# Side-chain swaps in a nanobody against a DUF2237 protein

The starting design was a nanobody modelled against a DUF2237 domain-containing protein from Pseudomonadota. All structures here were predicted, and the binding changes came from computational assessment of those interfaces, not from experiments.

Target sequence: MCYEKNALNVLETKLQPCSINPLTGFYRDGYCKTFNNDVGQHIICSEMNQAFLDFSKTRGNDLITAVPEYNFRGLTPGDRWCLCADRWIEAFNNNIAPTVVLESTNIKMLEKIDFNTLKKFGIEFQNLN

Starting nanobody: QVQLQESGGGLVQAGGSLRLSCAASGTILESYAVGWYRQAPGKERELVAGIIGDDITNYADSVKSRFTISRDNAKNTVYLQMNSLKPEDTAVYYCAAQWDFTPSVLYWGQGTQVTVSS

Modelled complex:
Amino acid sequence: MCYEKNALNVLETKLQPCSINPLTGFYRDGYCKTFNNDVGQHIICSEMNQAFLDFSKTRGNDLITAVPEYNFRGLTPGDRWCLCADRWIEAFNNNIAPTVVLESTNIKMLEKIDFNTLKKFGIEFQNLN
Amino acid sequence: QVQLQESGGGLVQAGGSLRLSCAASGTILESYAVGWYRQAPGKERELVAGIIGDDITNYADSVKSRFTISRDNAKNTVYLQMNSLKPEDTAVYYCAAQWDFTPSVLYWGQGTQVTVSS
């Protein structure tokens, strides 16, 4: 099994699963882990909404259309996905970034965006005090 | 049916420049994240530069400011401009295409040798 026992999230705790249904992650094991050959760095667990899905499609990243030969059913609002880090940043720069599950987001995301900015999108902070 | 072909490698003196090309057939590269990788003898293959979407680029720290990745969608080609080359840049350079919804399935080219002499 390919789980890294020491994998950490952006809160510096044990990386939690992002989604099993849909099954996500570079390794298709539900976790936002990456490896040297992951150009997109699929490390940020994002909760889909329709606005982001439509935006991403117009930017050439169609996550809506099913591709059955790769066991990809397409995403709908509410689905969680290990999103390409730079696609999240692109959405952030366009004020349309989706909500993030911080416990399921790889600590490597902090190489691209500071924690205080990222946590404003965390479902853990947006739904609570 | 997806085929990637690298070109533009060769022998160059330290401080020199090369431009690598990755041309695709059987698919449209515009829809892919495309990376340039290199593998020196006895070393693991490493990602050197990547381009996502129209112009989102990333670079390994060892090549920042010296290498530039770009794409020309009309020619279905991705380029790696390598300036200020150093002997440690000597490697076989590969391009690879990655589809975002299934990132572990990569399409690889056959590679092109870059040799930088002092």
């Amino acid at each position: 099994m390919c789980y890294e026992k020491n994998a950490l999230n952006v809160l510096e705790t044990k990386l939690q699963p992002c989604s099993i249904n849909p099954l996500t992650g570079f390794y298709r094991d539900g976790y936002c882990k990456t490896f040297n050959n992951d150009v997109g760095q699929h490390i940020i667990c994002s909760e889909m909404n329709q606005a982001f899905l439509d935006f991403s499609k117009t930017r050439g990243n169609d996550l809506i259309t099913a591709v059955p030969e790769y066991n990809f059913r397409g995403l709908t609002p509410g689905d969680r996905w290990c999103l390409c880090a730079d696609r999240w940043i692109e959405a952030f720069n366009n004020n349309i970034a989706p909500t993030v599950v911080l416990e399921s987001t790889n600590i490597k995301m902090l190489e691209k965006i500071d924690f205080n900015t990222l946590k404003k999108f965390g479902i853990e902070f947006q739904n609570l005090n | 049916q997806v085929q990637l072909q690298e070109s533009g490698g060769g022998l160059v003196q330290a401080g020199g420049s090369l431009r690598l090309s990755c041309a695709a057939s059987g698919t449209i590269l515009e829809s892919y994240a495309v990376g340039w990788y290199r593998q020196a003898p006895g070393k693991e293959r490493e990602l050197v530069a990547g381009i996502i979407g129209d112009d989102i680029t990333n670079y390994a720290d060892s090549v920042k400011s010296r290498f530039t990745i770009s794409r020309d969608n009309a020619k279905n080609t991705v380029y790696l401009q390598m300036n200020s080359l150093k002997p440690e840049d000597t490697a076989v350079y590969y391009c690879a295409a990655q589809w975002d919804f299934t990132p572990s399935v990569l399409y690889w080219g056959q590679g092109t040798q870059v040799t930088v002499s002092s």

Numbering runs sequentially along each chain, without an antibody scheme. The nanobody's CDR3 loop lay across target Phe26, His42, Asn61, Val67, Tyr70 and Phe72. Its CDR2 met the target helix bearing Asp86, Arg87 and Glu90, while its Ala33, Tyr37 and Leu47 surrounded target Val39. Every swap below was made in the nanobody, and each design was compared with the parent, the best design up to that point.

## Asn58Arg and Thr102Gly

Asn58Arg in CDR2 with Thr102Gly in CDR3 left predicted binding about the same. Arg58 traded a hydrogen bond to target Asp86 for bonds to Gln41 and the Asp38 and Val39 backbone. Gly102 gave up packing on target Tyr70, and its backbone bonded to Arg28 and His42. Neither swap was kept.

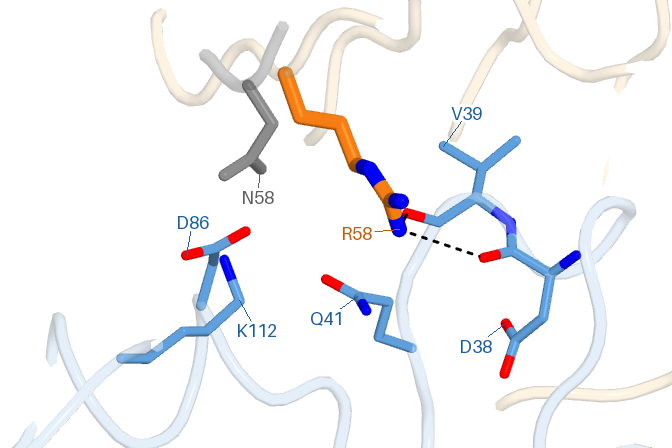
Asn58Arg near target Asp38, Val39, Gln41 and Asp86, with the old side chain gray, the new one orange and target residues blue. Dashes in these pictures mark polar contacts in a single prediction; only those that persist from model to model count as bonds in the text.

## Leu106Tyr

With Leu106Tyr in CDR3, the modelled interaction hardly changed. Leucine had grazed target Asn37, whereas tyrosine rested against Phe26. Elsewhere, nanobody Ala33 lost touch with target Val39. The parent stayed.

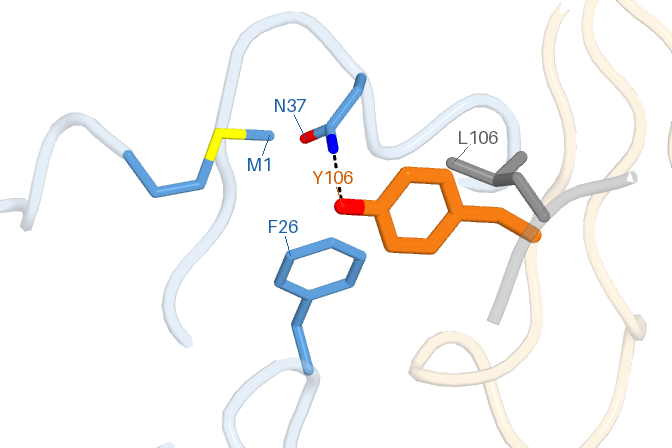
Leu106Tyr with target Phe26 and Asn37.

## Pro103Met and Tyr107Ala

Pro103Met and Tyr107Ala, both in CDR3, were predicted to impair binding severely. Proline had packed against target Phe26 and His42, and tyrosine had hydrogen-bonded to Tyr70. The variant could not be placed reliably, leaving the cause unresolved.

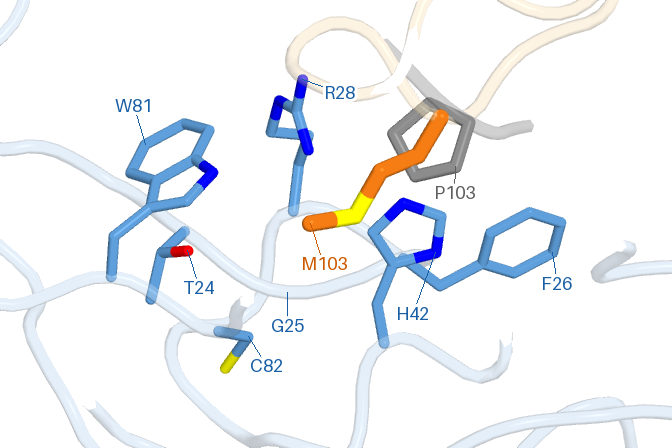
Pro103Met near target Phe26, Arg28 and His42.

## Trp99Arg and Thr102Gly

After Trp99Arg and Thr102Gly in CDR3, the modelled interface improved. Arg99 lay against target Tyr70, where tryptophan had made no lasting contact. Gly102 again bonded through its backbone to target Arg28 and His42, perhaps because losing a side chain let the loop approach. Nanobody Asp100 also gained a salt bridge to target Arg87. Neither swap was tested alone, and both entered the new parent.

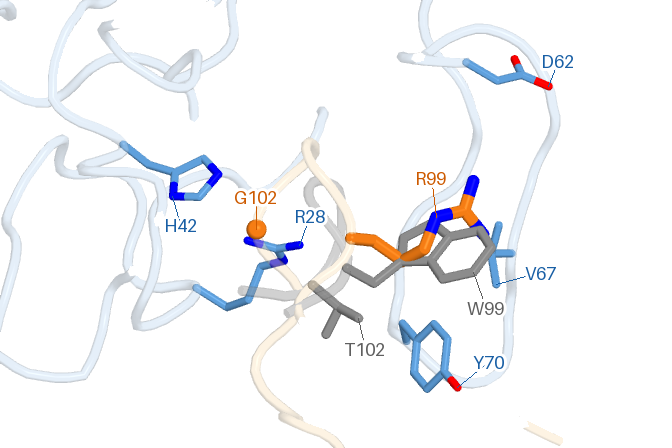
Trp99Arg and Thr102Gly with target Arg28, His42 and Tyr70.

## Val34His and Asp54Glu

The design carrying Val34His in CDR1 and Asp54Glu in CDR2 was predicted to bind more weakly. Position 34 only brushed target Val39 either way, and Glu54 lost aspartate's faint contact with Arg59. These small differences did not explain the decline.

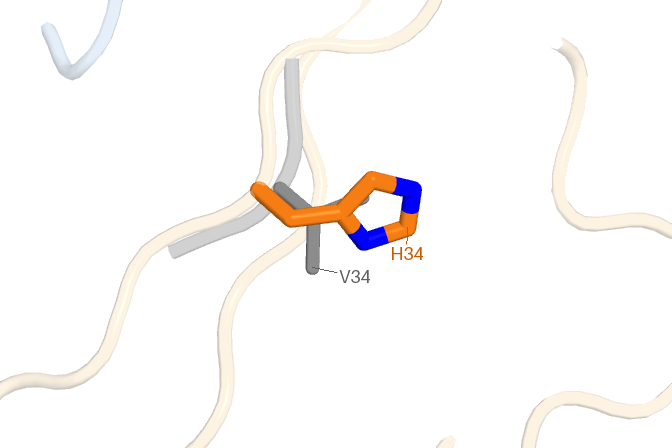
Val34His, with no target residue close enough to draw.

## Asp100Tyr

Asp100Tyr in CDR3 made the modelled interaction much weaker. Aspartate had formed a salt bridge with target Arg87, packed against Asn61 and bonded through its backbone to His42. No dependable binding arrangement emerged for tyrosine, whose ring may have been too bulky for this polar site.

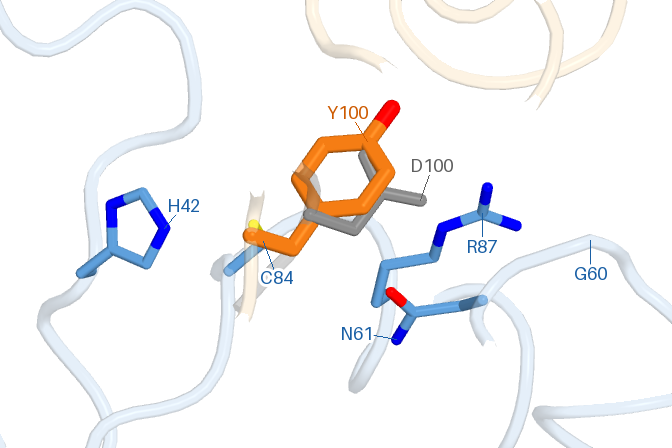
Asp100Tyr among target His42, Asn61 and Arg87.

## Gly50Val and Asp100Gln

Gly50Val in CDR2 and Asp100Gln in CDR3 were together predicted to improve binding. Valine supplied a hydrophobic partner for target Val39, which glycine had scarcely reached. Glutamine replaced the salt bridge to target Arg87 with a hydrogen bond, kept the His42 and Asn61 contacts and reached the Gly60 backbone. Both swaps were carried forward.

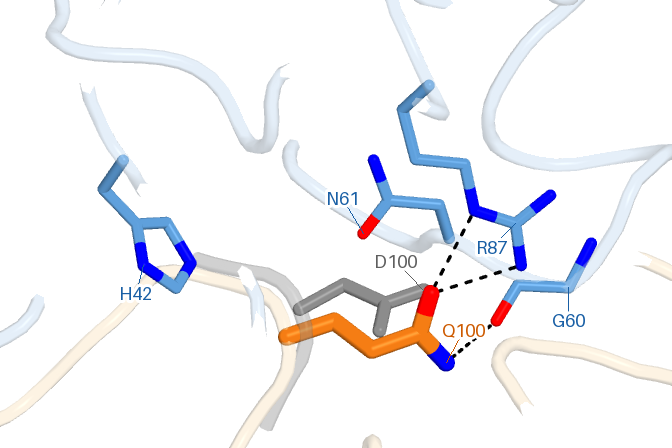
Asp100Gln with target His42, Gly60, Asn61 and Arg87.

## Ile56Leu

The CDR2 swap Ile56Leu was predicted to impair binding. Both isomers packed against target Asp86, Arg87 and Glu90, so the contacts offered no explanation. Isoleucine's branching nearer the backbone may have suited this spot better, and it stayed.

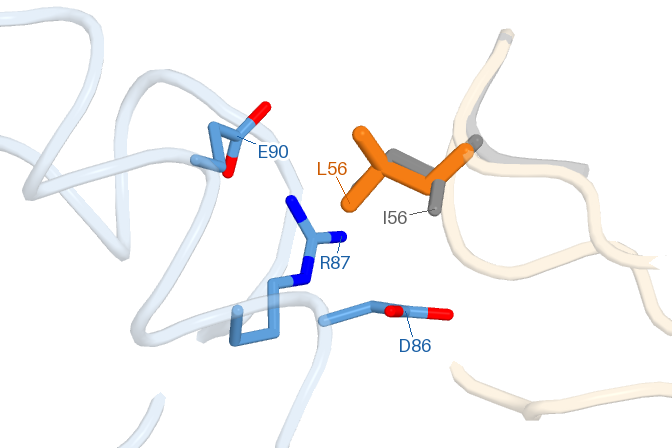
Ile56Leu against target Asp86, Arg87 and Glu90.

## Phe101Ile and Tyr107Met

With Phe101Ile and Tyr107Met in CDR3, the modelled interface deteriorated sharply. Phenylalanine had spanned target Val67, Tyr70 and Phe72 and made a backbone bond to Trp81; isoleucine retained only Phe72. Methionine lost tyrosine's packing and hydrogen bond with target Tyr70. Removing both rings probably left this hydrophobic patch poorly covered.

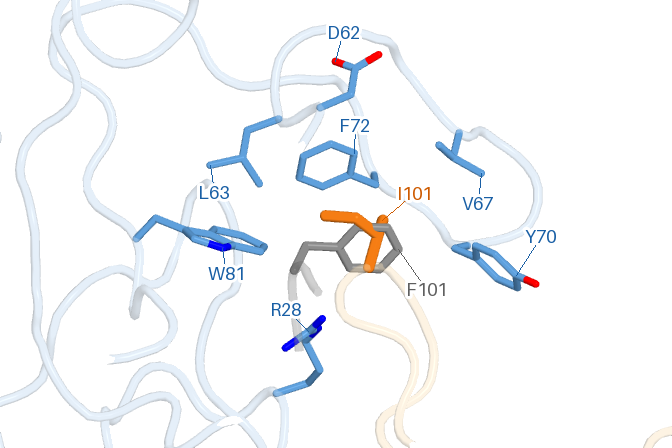
Phe101Ile near target Val67, Tyr70, Phe72 and Trp81.

## Val50Leu and Gly102Gln

Combining Val50Leu in CDR2 with Gly102Gln in CDR3 gave much weaker predicted binding. The nanobody shifted, and leucine merely skimmed target Val39. Gln102 bonded to target Arg28 and met Tyr70, but glycine's backbone bond to His42 disappeared. Either larger side chain could have displaced the binder.

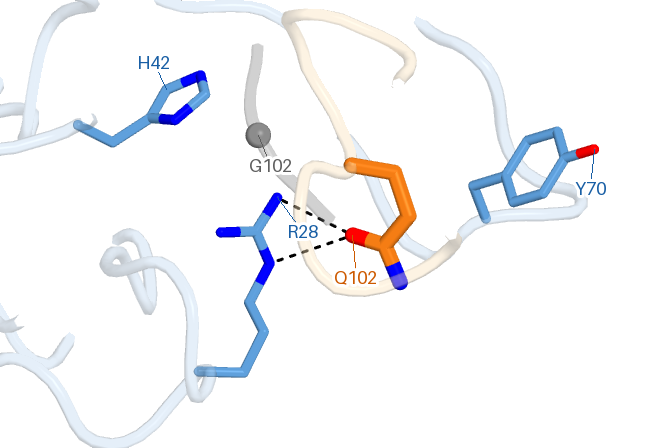
Gly102Gln with target Arg28, His42 and Tyr70.

## Gly102Pro and Pro103Asp

The neighbouring CDR3 swaps Gly102Pro and Pro103Asp were predicted to impair binding greatly. Pro102 packed against target Val67 and Tyr70 but lost the backbone bonds to Arg28 and His42; proline is rigid and has no amide hydrogen to donate. Position 103 left target Tyr70 for His42 and a salt bridge with Arg28, which evidently did not compensate.

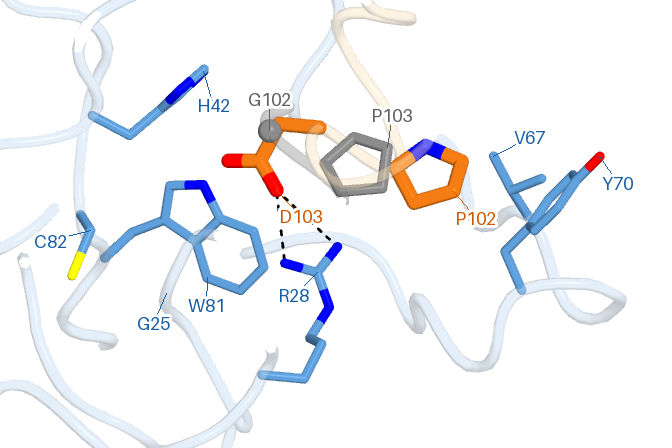
Gly102Pro and Pro103Asp near target Arg28, His42, Val67 and Tyr70, with the old binder laid onto the new pose.

## Tyr32Pro and Gly53Tyr

Tyr32Pro in CDR1 with Gly53Tyr in CDR2 made the modelled interaction far weaker. The original residues had only grazed target Tyr70 and Arg87, respectively, and the variant's placement was uncertain. Altered loop shapes were a possible cause.

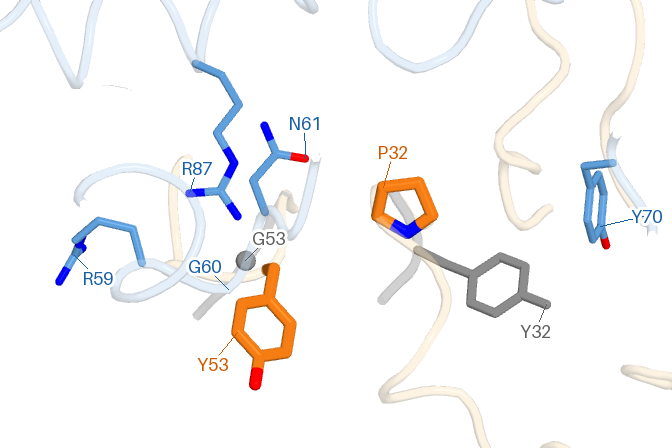
Tyr32Pro and Gly53Tyr near target Tyr70 and Arg87, with the variant laid onto the parent's pose.

## Gly53Pro and Ser104Thr

Predicted binding fell steeply with Gly53Pro in CDR2 and Ser104Thr in CDR3. Glycine had lightly touched target Arg87, and serine Phe26. No trustworthy complex emerged. Proline might have forbidden a turn that glycine allowed, though the swaps were not separated.

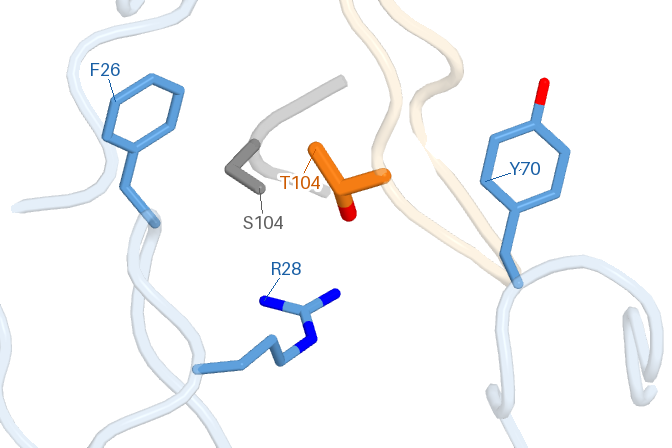
Ser104Thr near target Phe26, Arg28 and Tyr70, with the variant laid onto the parent's pose.

## Pro103Asp

With Pro103Asp alone in CDR3, the nanobody was predicted to bind more tightly. Both residues packed against target Tyr70, so contacts did not explain the gain; greater backbone freedom may have helped. The result suggested that Gly102Pro had driven the earlier loss when the two were paired. This design became the parent.

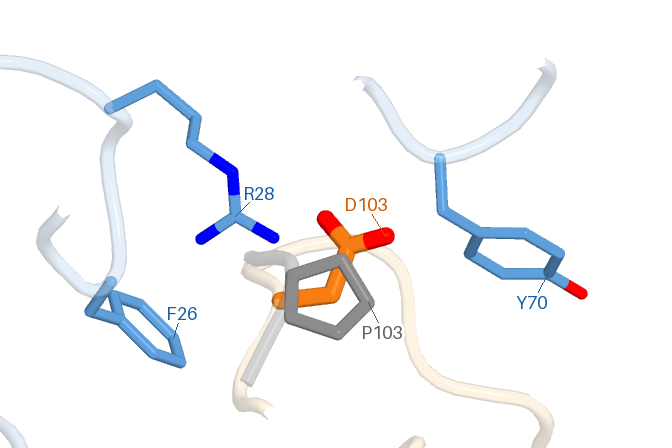
Pro103Asp with target Phe26, Arg28 and Tyr70.

## Phe101Ile and Gly102Arg

The modelled interface deteriorated greatly after Phe101Ile and Gly102Arg in CDR3. Isoleucine kept target Val67 and Phe72 and gained Leu63 and a backbone bond to Arg28, but lost Tyr70 and Trp81. Arg102 lay against target Tyr70 without glycine's backbone bonds, and nanobody Tyr107 lost its hydrogen bond to Tyr70. Either swap could have been responsible.

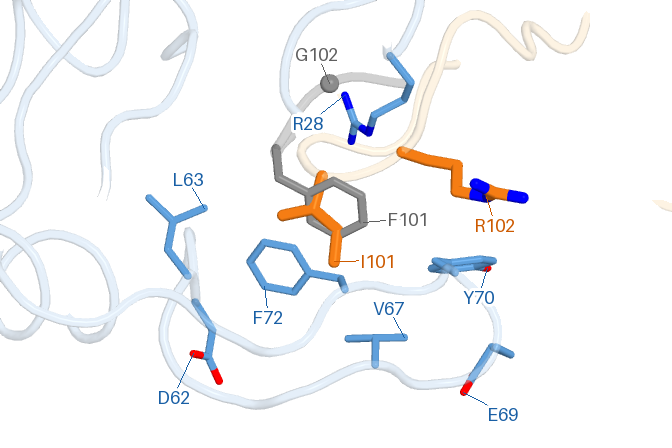
Phe101Ile and Gly102Arg among target Arg28, Leu63, Val67, Tyr70 and Phe72.

## Asp103Asn and Tyr107Arg

Asp103Asn and Tyr107Arg in CDR3 made little difference to predicted binding. Asparagine preserved the packing on target Tyr70, while arginine found no stable partner. Neither the charge at 103 nor the ring at 107 therefore appeared essential, although new contacts between nanobody Gln100 and target Asp62 may have offset losses. The parent was retained.

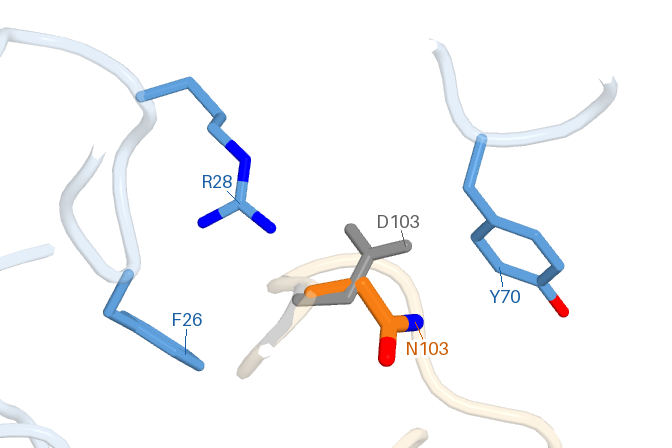
Asp103Asn with target Phe26, Arg28 and Tyr70.

## Gln100Asp

Reverting with Gln100Asp in CDR3 left the modelled interaction about as strong. Aspartate restored the salt bridge to target Arg87 but gave up Gly60 and Asn61. This near tie suggested that Gly50Val had supplied much of the earlier joint gain. Glutamine stayed.

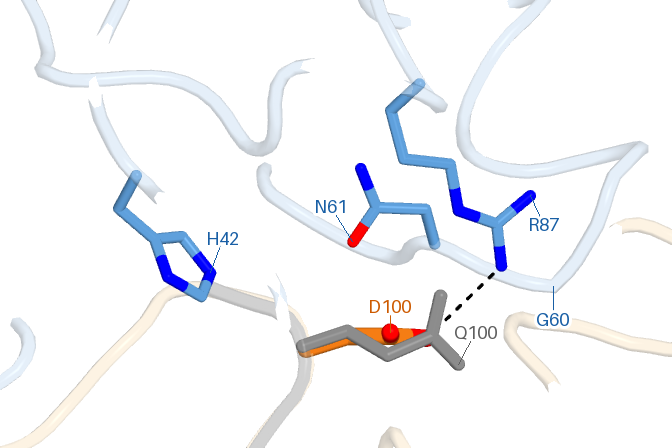
Gln100Asp with target His42, Gly60, Asn61 and Arg87.

## Ala33Val and Gly53Tyr

With Ala33Val in CDR1 and Gly53Tyr in CDR2, the modelled interaction got weaker. Valine contacted target Val39, as alanine had. Tyrosine reached target Arg59 and Gly60, but nanobody Gln100 lost its bond to Gly60 and Ile56 lost Arg87, suggesting that added bulk disturbed neighbouring contacts.

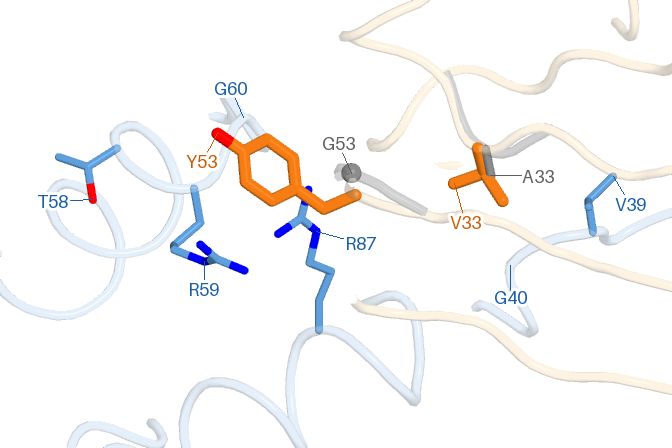
Ala33Val and Gly53Tyr near target Val39, Arg59, Gly60 and Arg87.

## The final design

The best design carried Gly50Val, Trp99Arg, Asp100Gln, Thr102Gly and Pro103Asp. It was predicted to bind far more tightly than the start, and its interface was modelled with confidence.

Final nanobody: QVQLQESGGGLVQAGGSLRLSCAASGTILESYAVGWYRQAPGKERELVAVIIGDDITNYADSVKSRFTISRDNAKNTVYLQMNSLKPEDTAVYYCAAQRQFGDSVLYWGQGTQVTVSS

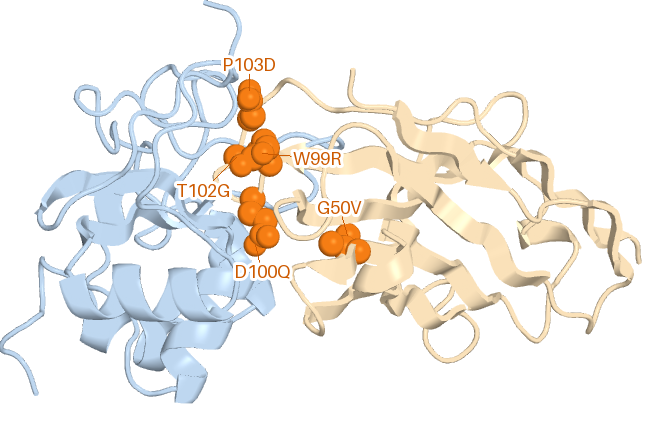
The final complex, with the target pale blue, the nanobody pale orange and side chains that differ from the start as orange spheres.

## What this target wants from a binder

The predictions favored an interface centred on CDR3. They supported an aromatic Phe101 over target Val67, Tyr70 and Phe72, and Gly102 with its backbone bonded to Arg28 and His42, although replacements at both positions always came with other swaps. Position 100 suited polar glutamine or aspartate facing target Arg87. At 103, aspartate outperformed proline, and asparagine seemed acceptable. Nanobody Arg99 and Tyr107 flanked target Tyr70, while Gln98 hydrogen-bonded to the Asp38–Gly40 loop throughout.

In CDR2, the models favored a compact hydrophobic Val50 against target Val39, and isoleucine over leucine at 56 against the helix. They argued against tyrosine at 100 and, less directly, against replacing Gly53 or Gly102, shrinking Phe101 or enlarging Val50. New contacts generally brought no predicted benefit when existing ones were lost in exchange.